The target is a response regulator from Flammeovirgaceae, possibly a single domain of that protein. Its sequence is: MDNNNYLIVEDQDIETMVTSRLIKKWFPDLVSTEKRNGKEALEYLSNSKNKFPGMIMVDLIMPIMDGFEFLERYDKTFHSKHPNTIVIVFTTSINPRDKTKALSFKCVSGFLEKPIGKDELMKVLK

The binder is a nanobody, numbered sequentially along its chain rather than by an antibody scheme. It starts as: QVQLQESGGGLVQAGDSLRLSCAASGRTFSIVYMGWFRQAPGKEREFVAASKYFEVYGDSVKGRFTISRNNAKNTVYLQMNSLKPEDTAVYYCVALVRDLNPDTGRRLSYDYWGQGTQVTVSS

Backbone model:
Amino acid sequence: MDNNNYLIVEDQDIETMVTSRLIKKWFPDLVSTEKRNGKEALEYLSNSKNKFPGMIMVDLIMPIMDGFEFLERYDKTFHSKHPNTIVIVFTTSINPRDKTKALSFKCVSGFLEKPIGKDELMKVLK
Amino acid sequence: QVQLQESGGGLVQAGDSLRLSCAASGRTFSIVYMGWFRQAPGKEREFVAASKYFEVYGDSVKGRFTISRNNAKNTVYLQMNSLKPEDTAVYYCVALVRDLNPDTGRRLSYDYWGQGTQVTVSS
């Protein structure tokens, strides 16, 4: 990661807090920004006043703009400009079709099950 | 489909301890997390703690509050030690539920909230 800021894209408040608190327990220097859907996440990433995150964690199932639409737009607009940003899909279950589709995006570095595990996250961060 | 019943709130002095309980009923087999948020007057809702097979805490309560869970009773507890006036709030139990959507083969998440229990800490 190029910096200690990361973005969580998740619509459920308790899921967001669980994720951020687990990461803070394991990696106390990391600082989260939280967005509730893909649209808000893209607006945040498009604003040049915001520091571009070193890691993005995005859920697949969200209202307004889901994770697949977010990844498609991210792949087209941001990935080439930010090749060092680690993009991780994190989701509630392992669905073979969802996993295959998520990993087909060039920007995606990992596919993790909720709740995230320390070892699984460390493998993606390497 | 899930009902949450909080108990244990009340008025205590600074430095005291208090234990909150929250029992879930209904479709409890679908519950993923149980936890607590709180809201003081005029402030936004704040994360306190959540449990599954692990425990996580908000920064303002870490080291003073302990969450525990009795899975057989679908009940979570919040042990609150070294209480401060700043802990005065309505404490809400929350449960995250995931149900399979048979049309898409994906799990949908819903959060259920209790009615809240008042904790007041006097100086």

The target's site combines a helical face, running from Asp13 to Lys24, with loop residues including Gln12, Ile61, Thr92 to Asn95, Lys114 and Pro115. All structures and effects here are computed from models of the interface, not measured. Each variant makes replacements in the binder and is compared with the parent sequence, the best design up to that point.

The first variant changes tyrosine 33 to asparagine in CDR1, where the tyrosine rests against target Ile14 and Val18 and hydrogen-bonds to Glu15. This is predicted to impair binding severely. No reliable pose emerges, probably because asparagine is too small and polar to cover that hydrophobic patch.

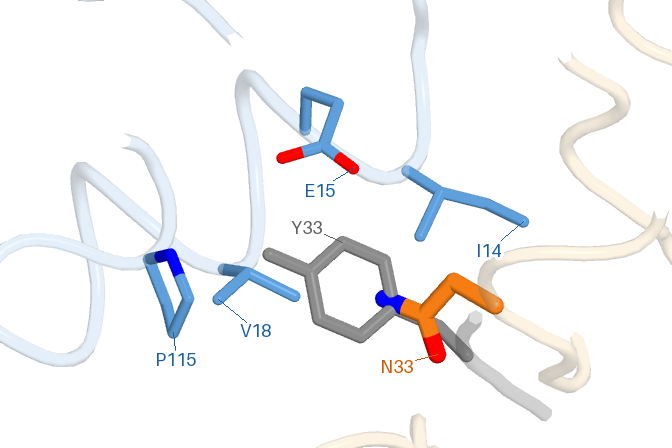
Tyrosine 33 to asparagine near target Ile14, Glu15 and Val18, with the old side chain gray, the new one orange and target residues blue. Here and below, any dashes link polar atoms that lie close in one sampled model; some don't hold up in repeat predictions, and the text doesn't count them.

Changing the same tyrosine 33 to tryptophan leaves predicted binding about level. The new ring still covers target Ile14 and Val18 but lacks the bond to Glu15, suggesting that aromatic bulk matters more here than the hydroxyl.

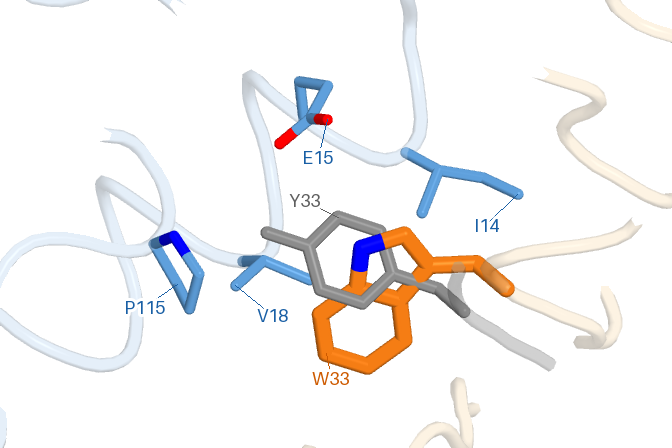
Tyrosine 33 to tryptophan near target Ile14, Glu15 and Val18.

A CDR2 variant combines glutamate 55 to tyrosine with aspartate 59 to glutamate. Glu55 makes a backbone hydrogen bond to target Lys25, while Asp59 forms salt bridges with Arg21 and Lys24. The pair is predicted to destabilize the complex greatly, and the binder cannot be placed with confidence. Glutamate may be too long for those bridges, but either replacement could be responsible.

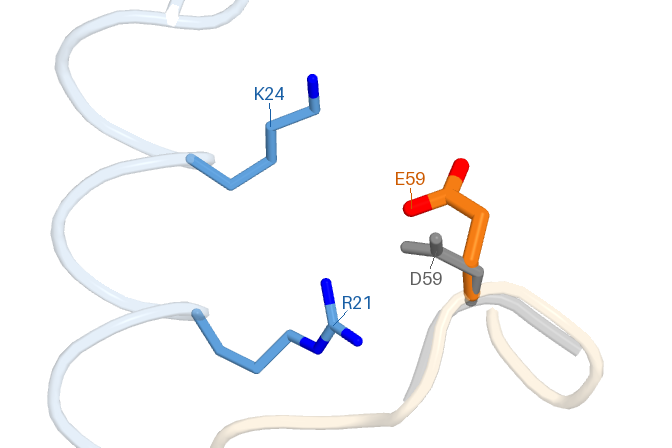
Aspartate 59 to glutamate near target Arg21 and Lys24.

Tyrosine 33 to tryptophan is next joined by glycine 35 to serine, at a CDR1 position that only grazes target Ile14. Binding is predicted to suffer. Ser35 presses against Ile14, and since tryptophan alone is neutral, the serine is the likely cause, perhaps through crowding.

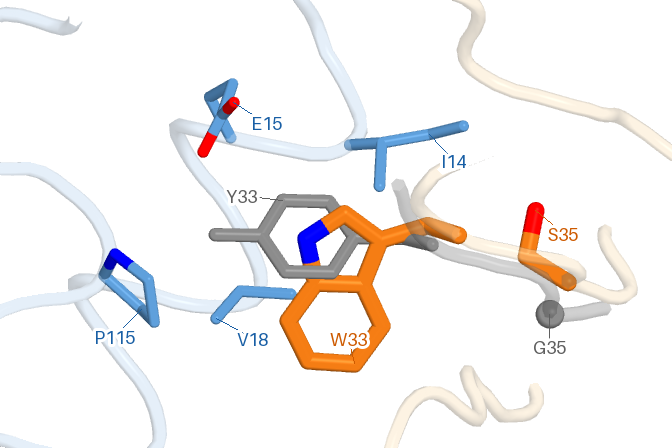
Tyrosine 33 to tryptophan and glycine 35 to serine near target Ile14, Glu15 and Val18.

In CDR3, aspartate 111 to serine replaces a residue in marginal contact with target Gln12. This is predicted to improve binding greatly, and the variant becomes the parent sequence. Ser111 hydrogen-bonds to Gln12, including a backbone bond, and binder Arg98 and Arg107 gain contact with target Lys114 and Thr92, respectively. A small neutral side chain probably sits more easily than a carboxylate near the target's acidic Asp13 and Glu15.

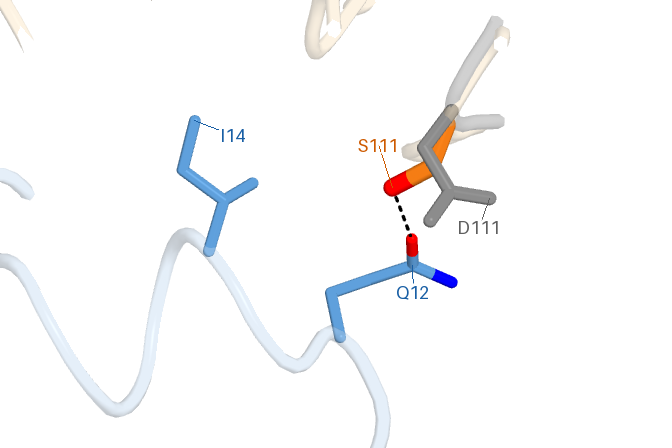
Aspartate 111 to serine near target Gln12 and Ile14.

Glycine 105 to serine alters a CDR3 residue that bonds backbone to backbone with target Ile94 and Asn95. The predicted effect is negligible. Those bonds need no particular side chain and persist, while the serine's added contact with Asn95 seems to contribute little.

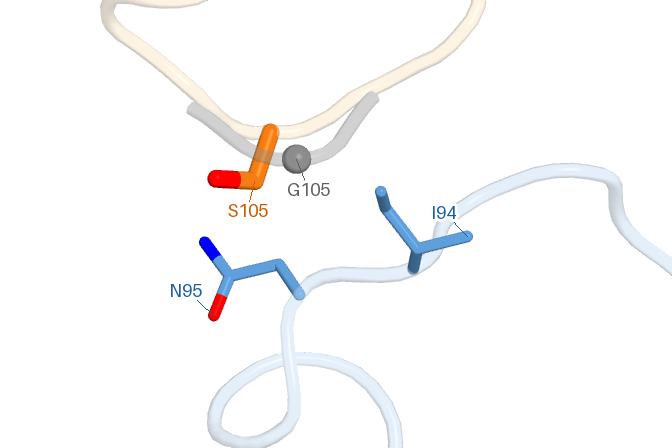
Glycine 105 to serine near target Ile94 and Asn95.

Another variant pairs glycine 105 to lysine with phenylalanine 54 to proline, whose CDR2 ring lies across target Val18, Leu22 and Pro115. Predicted stability hardly moves. Pro54 retains only Leu22, while Lys105 keeps the backbone bonds and leans on Ile94 and Asn95, so a loss and a gain may cancel.

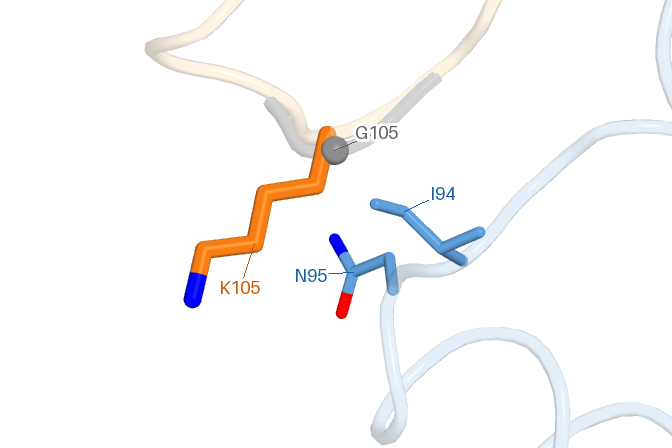
Glycine 105 to lysine near target Ile94 and Asn95.

Tyrosine 33 to lysine comes with aspartate 59 to glutamate. In the parent sequence, the tyrosine contacts target Ile14, Glu15 and Val18, and the aspartate pairs with Arg21. A large loss of binding is predicted, with no dependable pose. Lysine would put a charge on a hydrophobic patch, though its effect cannot be separated from the glutamate's.

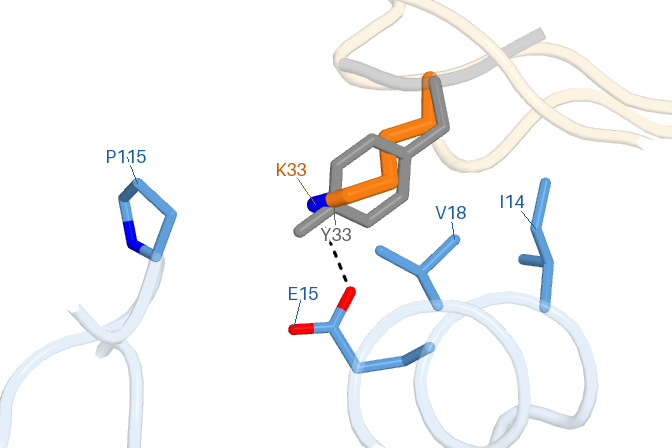
Tyrosine 33 to lysine near target Ile14, Glu15 and Val18.

The next variant makes alanine 50 to glycine, valine 94 to isoleucine, threonine 104 to serine and glycine 105 to aspartate. The first two positions touch target Ile14, and the others make backbone bonds to the target's Ile94–Asn95 loop. Together they are predicted to destabilize the complex sharply. The model finds no convincing arrangement, and the disturbance could lie at either patch.

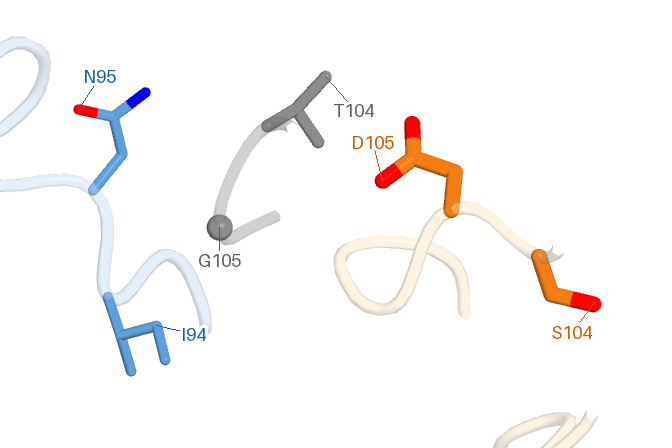
Glycine 105 to aspartate and threonine 104 to serine, laid onto the parent sequence's pose, near target Ile94 and Asn95.

Aspartate 59 to valine is combined with leucine 96 to glutamine. The aspartate bridges to target Arg21, and the CDR3 leucine sits against Gln12 and Ile14. The combination is predicted to impair binding markedly. Val59 loses the salt bridge and scarcely reaches Arg21, while Gln96 brings a polar group against Ile14 and Glu15. Either could be costly.

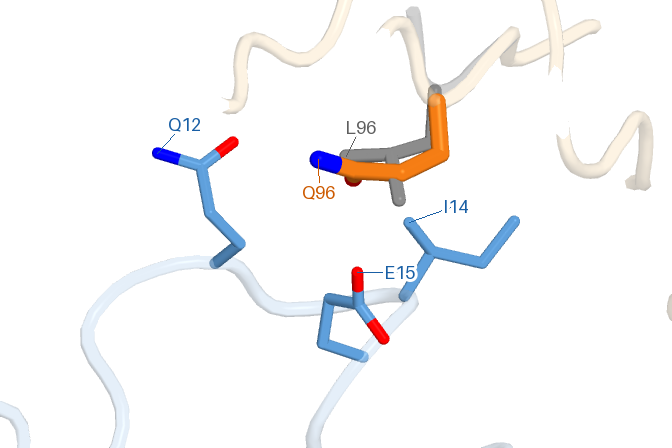
Leucine 96 to glutamine near target Gln12, Ile14 and Glu15.

Lysine 52 to arginine accompanies arginine 98 to tyrosine. Binder Lys52 just brushes target Pro115, while Arg98 forms a salt bridge with Glu15 and touches Thr92 and the similarly charged Lys114. This variant is predicted to stabilize the complex and becomes the parent sequence. Arg52 remains peripheral. Tyr98 takes over hydrogen bonding to Glu15 from binder Tyr33 and lies against target Thr92, Lys114 and Pro115. Relief of charge repulsion is a plausible reason, although neither replacement is tested alone.

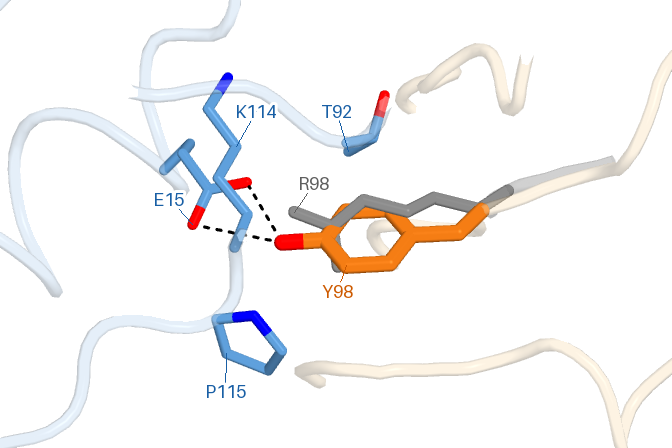
Arginine 98 to tyrosine near target Glu15, Thr92, Lys114 and Pro115.

Tyrosine 53 to aspartate changes a CDR2 residue with no lasting target contact. Binding is predicted to stay much the same. The aspartate also stays clear of the target, and binder Tyr33 regains its bond to target Glu15 without evident benefit.

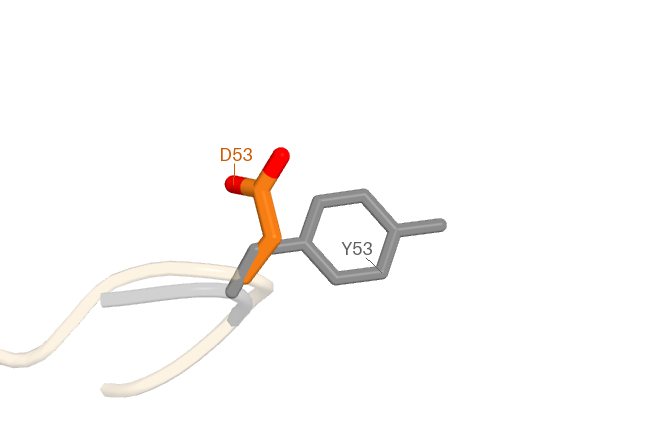
Tyrosine 53 to aspartate, with no target residue close enough to draw.

Leucine 108 to isoleucine modifies a CDR3 contact with target Ile61. No real change in binding is predicted. Isoleucine keeps the contact, so either hydrophobic shape appears to serve.

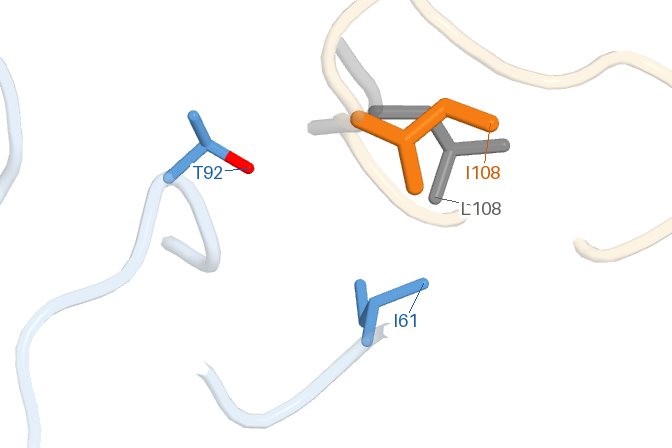
Leucine 108 to isoleucine near target Ile61 and Thr92.

Phenylalanine 29 to serine, in CDR1, is paired with tyrosine 53 to aspartate, and neither original residue steadily touches the target. The complex is predicted to be about as stable as before, probably because both new residues also remain outside the interface.

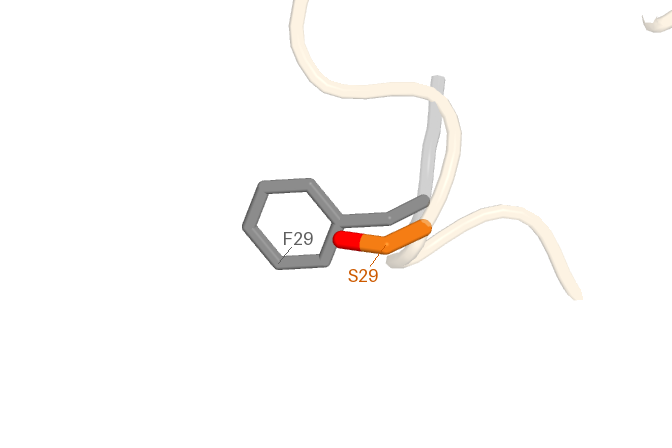
Phenylalanine 29 to serine, with no target residue close enough to draw.

A CDR3 variant makes valine 97 to threonine, leucine 100 to tyrosine, asparagine 101 to aspartate and tyrosine 110 to serine. Of these, only Tyr110 reaches the target, lightly, at Gln12. The set is predicted to improve binding and becomes the parent sequence. Tyr100 now rests on target Ile94, while the other replacements add no direct contact. Binder Ser109 gains a backbone bond to target Gln12, though CDR2 loses backbone bonds to Arg21 and Lys25. Covering Ile94 may help, but the gain belongs to the group.

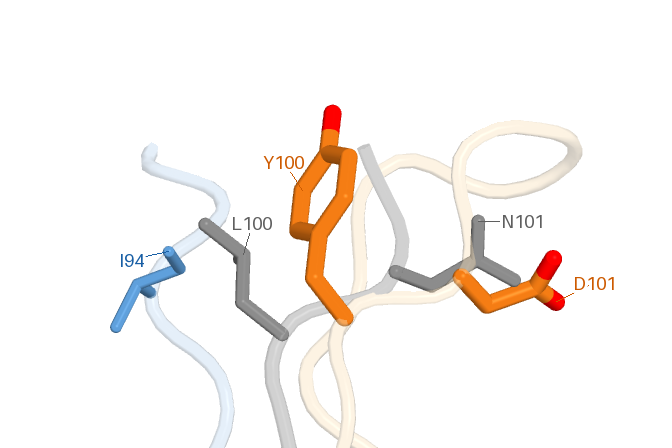
Leucine 100 to tyrosine and asparagine 101 to aspartate near target Ile94.

Phenylalanine 54 to isoleucine replaces the ring spanning target Val18, Leu22 and Pro115. It is predicted to destabilize the complex. Ile54 reaches only Leu22, and binder Ser109 loses its bond to target Gln12. Reduced coverage may contribute, but proline gives up the same hydrophobic contacts without a net penalty alongside Lys105, so the explanation is incomplete.

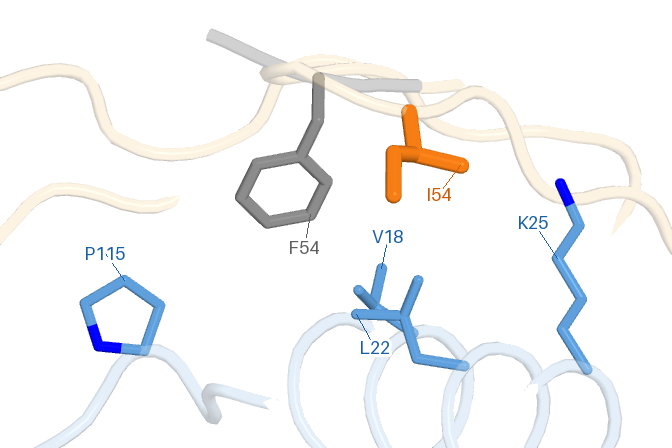
Phenylalanine 54 to isoleucine near target Val18, Leu22, Lys25 and Pro115.

Tyrosine 53 to isoleucine alters a residue that now skims target Pro115. This is predicted to impair binding. Ile53 makes no stable contact, and neighboring Phe54 slips off target Val18 and Pro115. Since aspartate is tolerated here in an earlier parent sequence, the branched isoleucine may be shifting the loop.

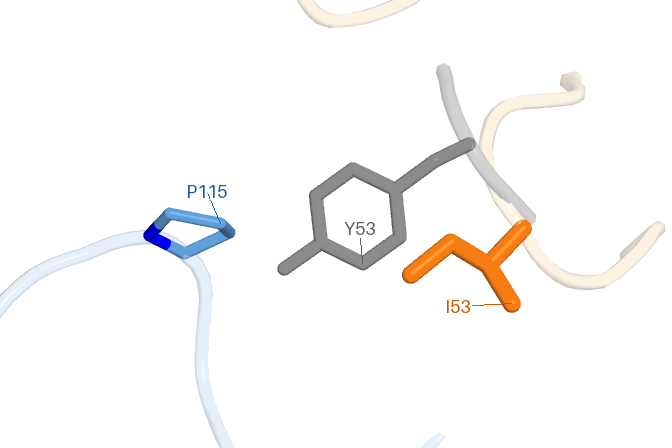
Tyrosine 53 to isoleucine near target Pro115.

The best design carries Arg52, Thr97, Tyr98, Tyr100, Asp101, Ser110 and Ser111. It has a confidently modelled interface and is predicted to bind far better than the starting nanobody: QVQLQESGGGLVQAGDSLRLSCAASGRTFSIVYMGWFRQAPGKEREFVAASRYFEVYGDSVKGRFTISRNNAKNTVYLQMNSLKPEDTAVYYCVALTYDYDPDTGRRLSSSYWGQGTQVTVSS

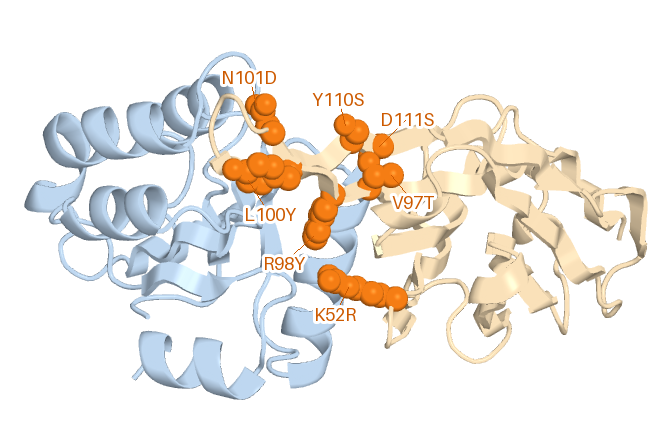
The final complex, with the target pale blue, the binder pale orange and side chains that differ from the start as orange spheres.

The predictions favor hydrophobic cover over the target's Ile14, Met17, Val18 and Leu22, supplied by binder Tyr33, Phe37, Phe47, Ala50, Phe54, Val56 and Leu96. Position 33 does best with an aromatic ring and position 35 with glycine. Around this core, binder Arg45, Asp59, Arg106 and Arg107 pair with target Asp13, Lys24, Asp98 and Glu113, respectively. Every variant that changes Asp59 fares much worse in the models, though each carries another replacement.

In CDR3, the clearest predicted preference is for a small neutral hydrogen-bonding residue at 111, facing target Gln12. The favored design also has tyrosines at 98 and 100, against target Glu15 and Ile94, while position 108 accepts leucine or isoleucine against target Ile61. The predictions argue against asparagine at 33, aspartate at 111 and isoleucine at 53 or 54, and more tentatively against a positive charge at 98, beside target Lys114.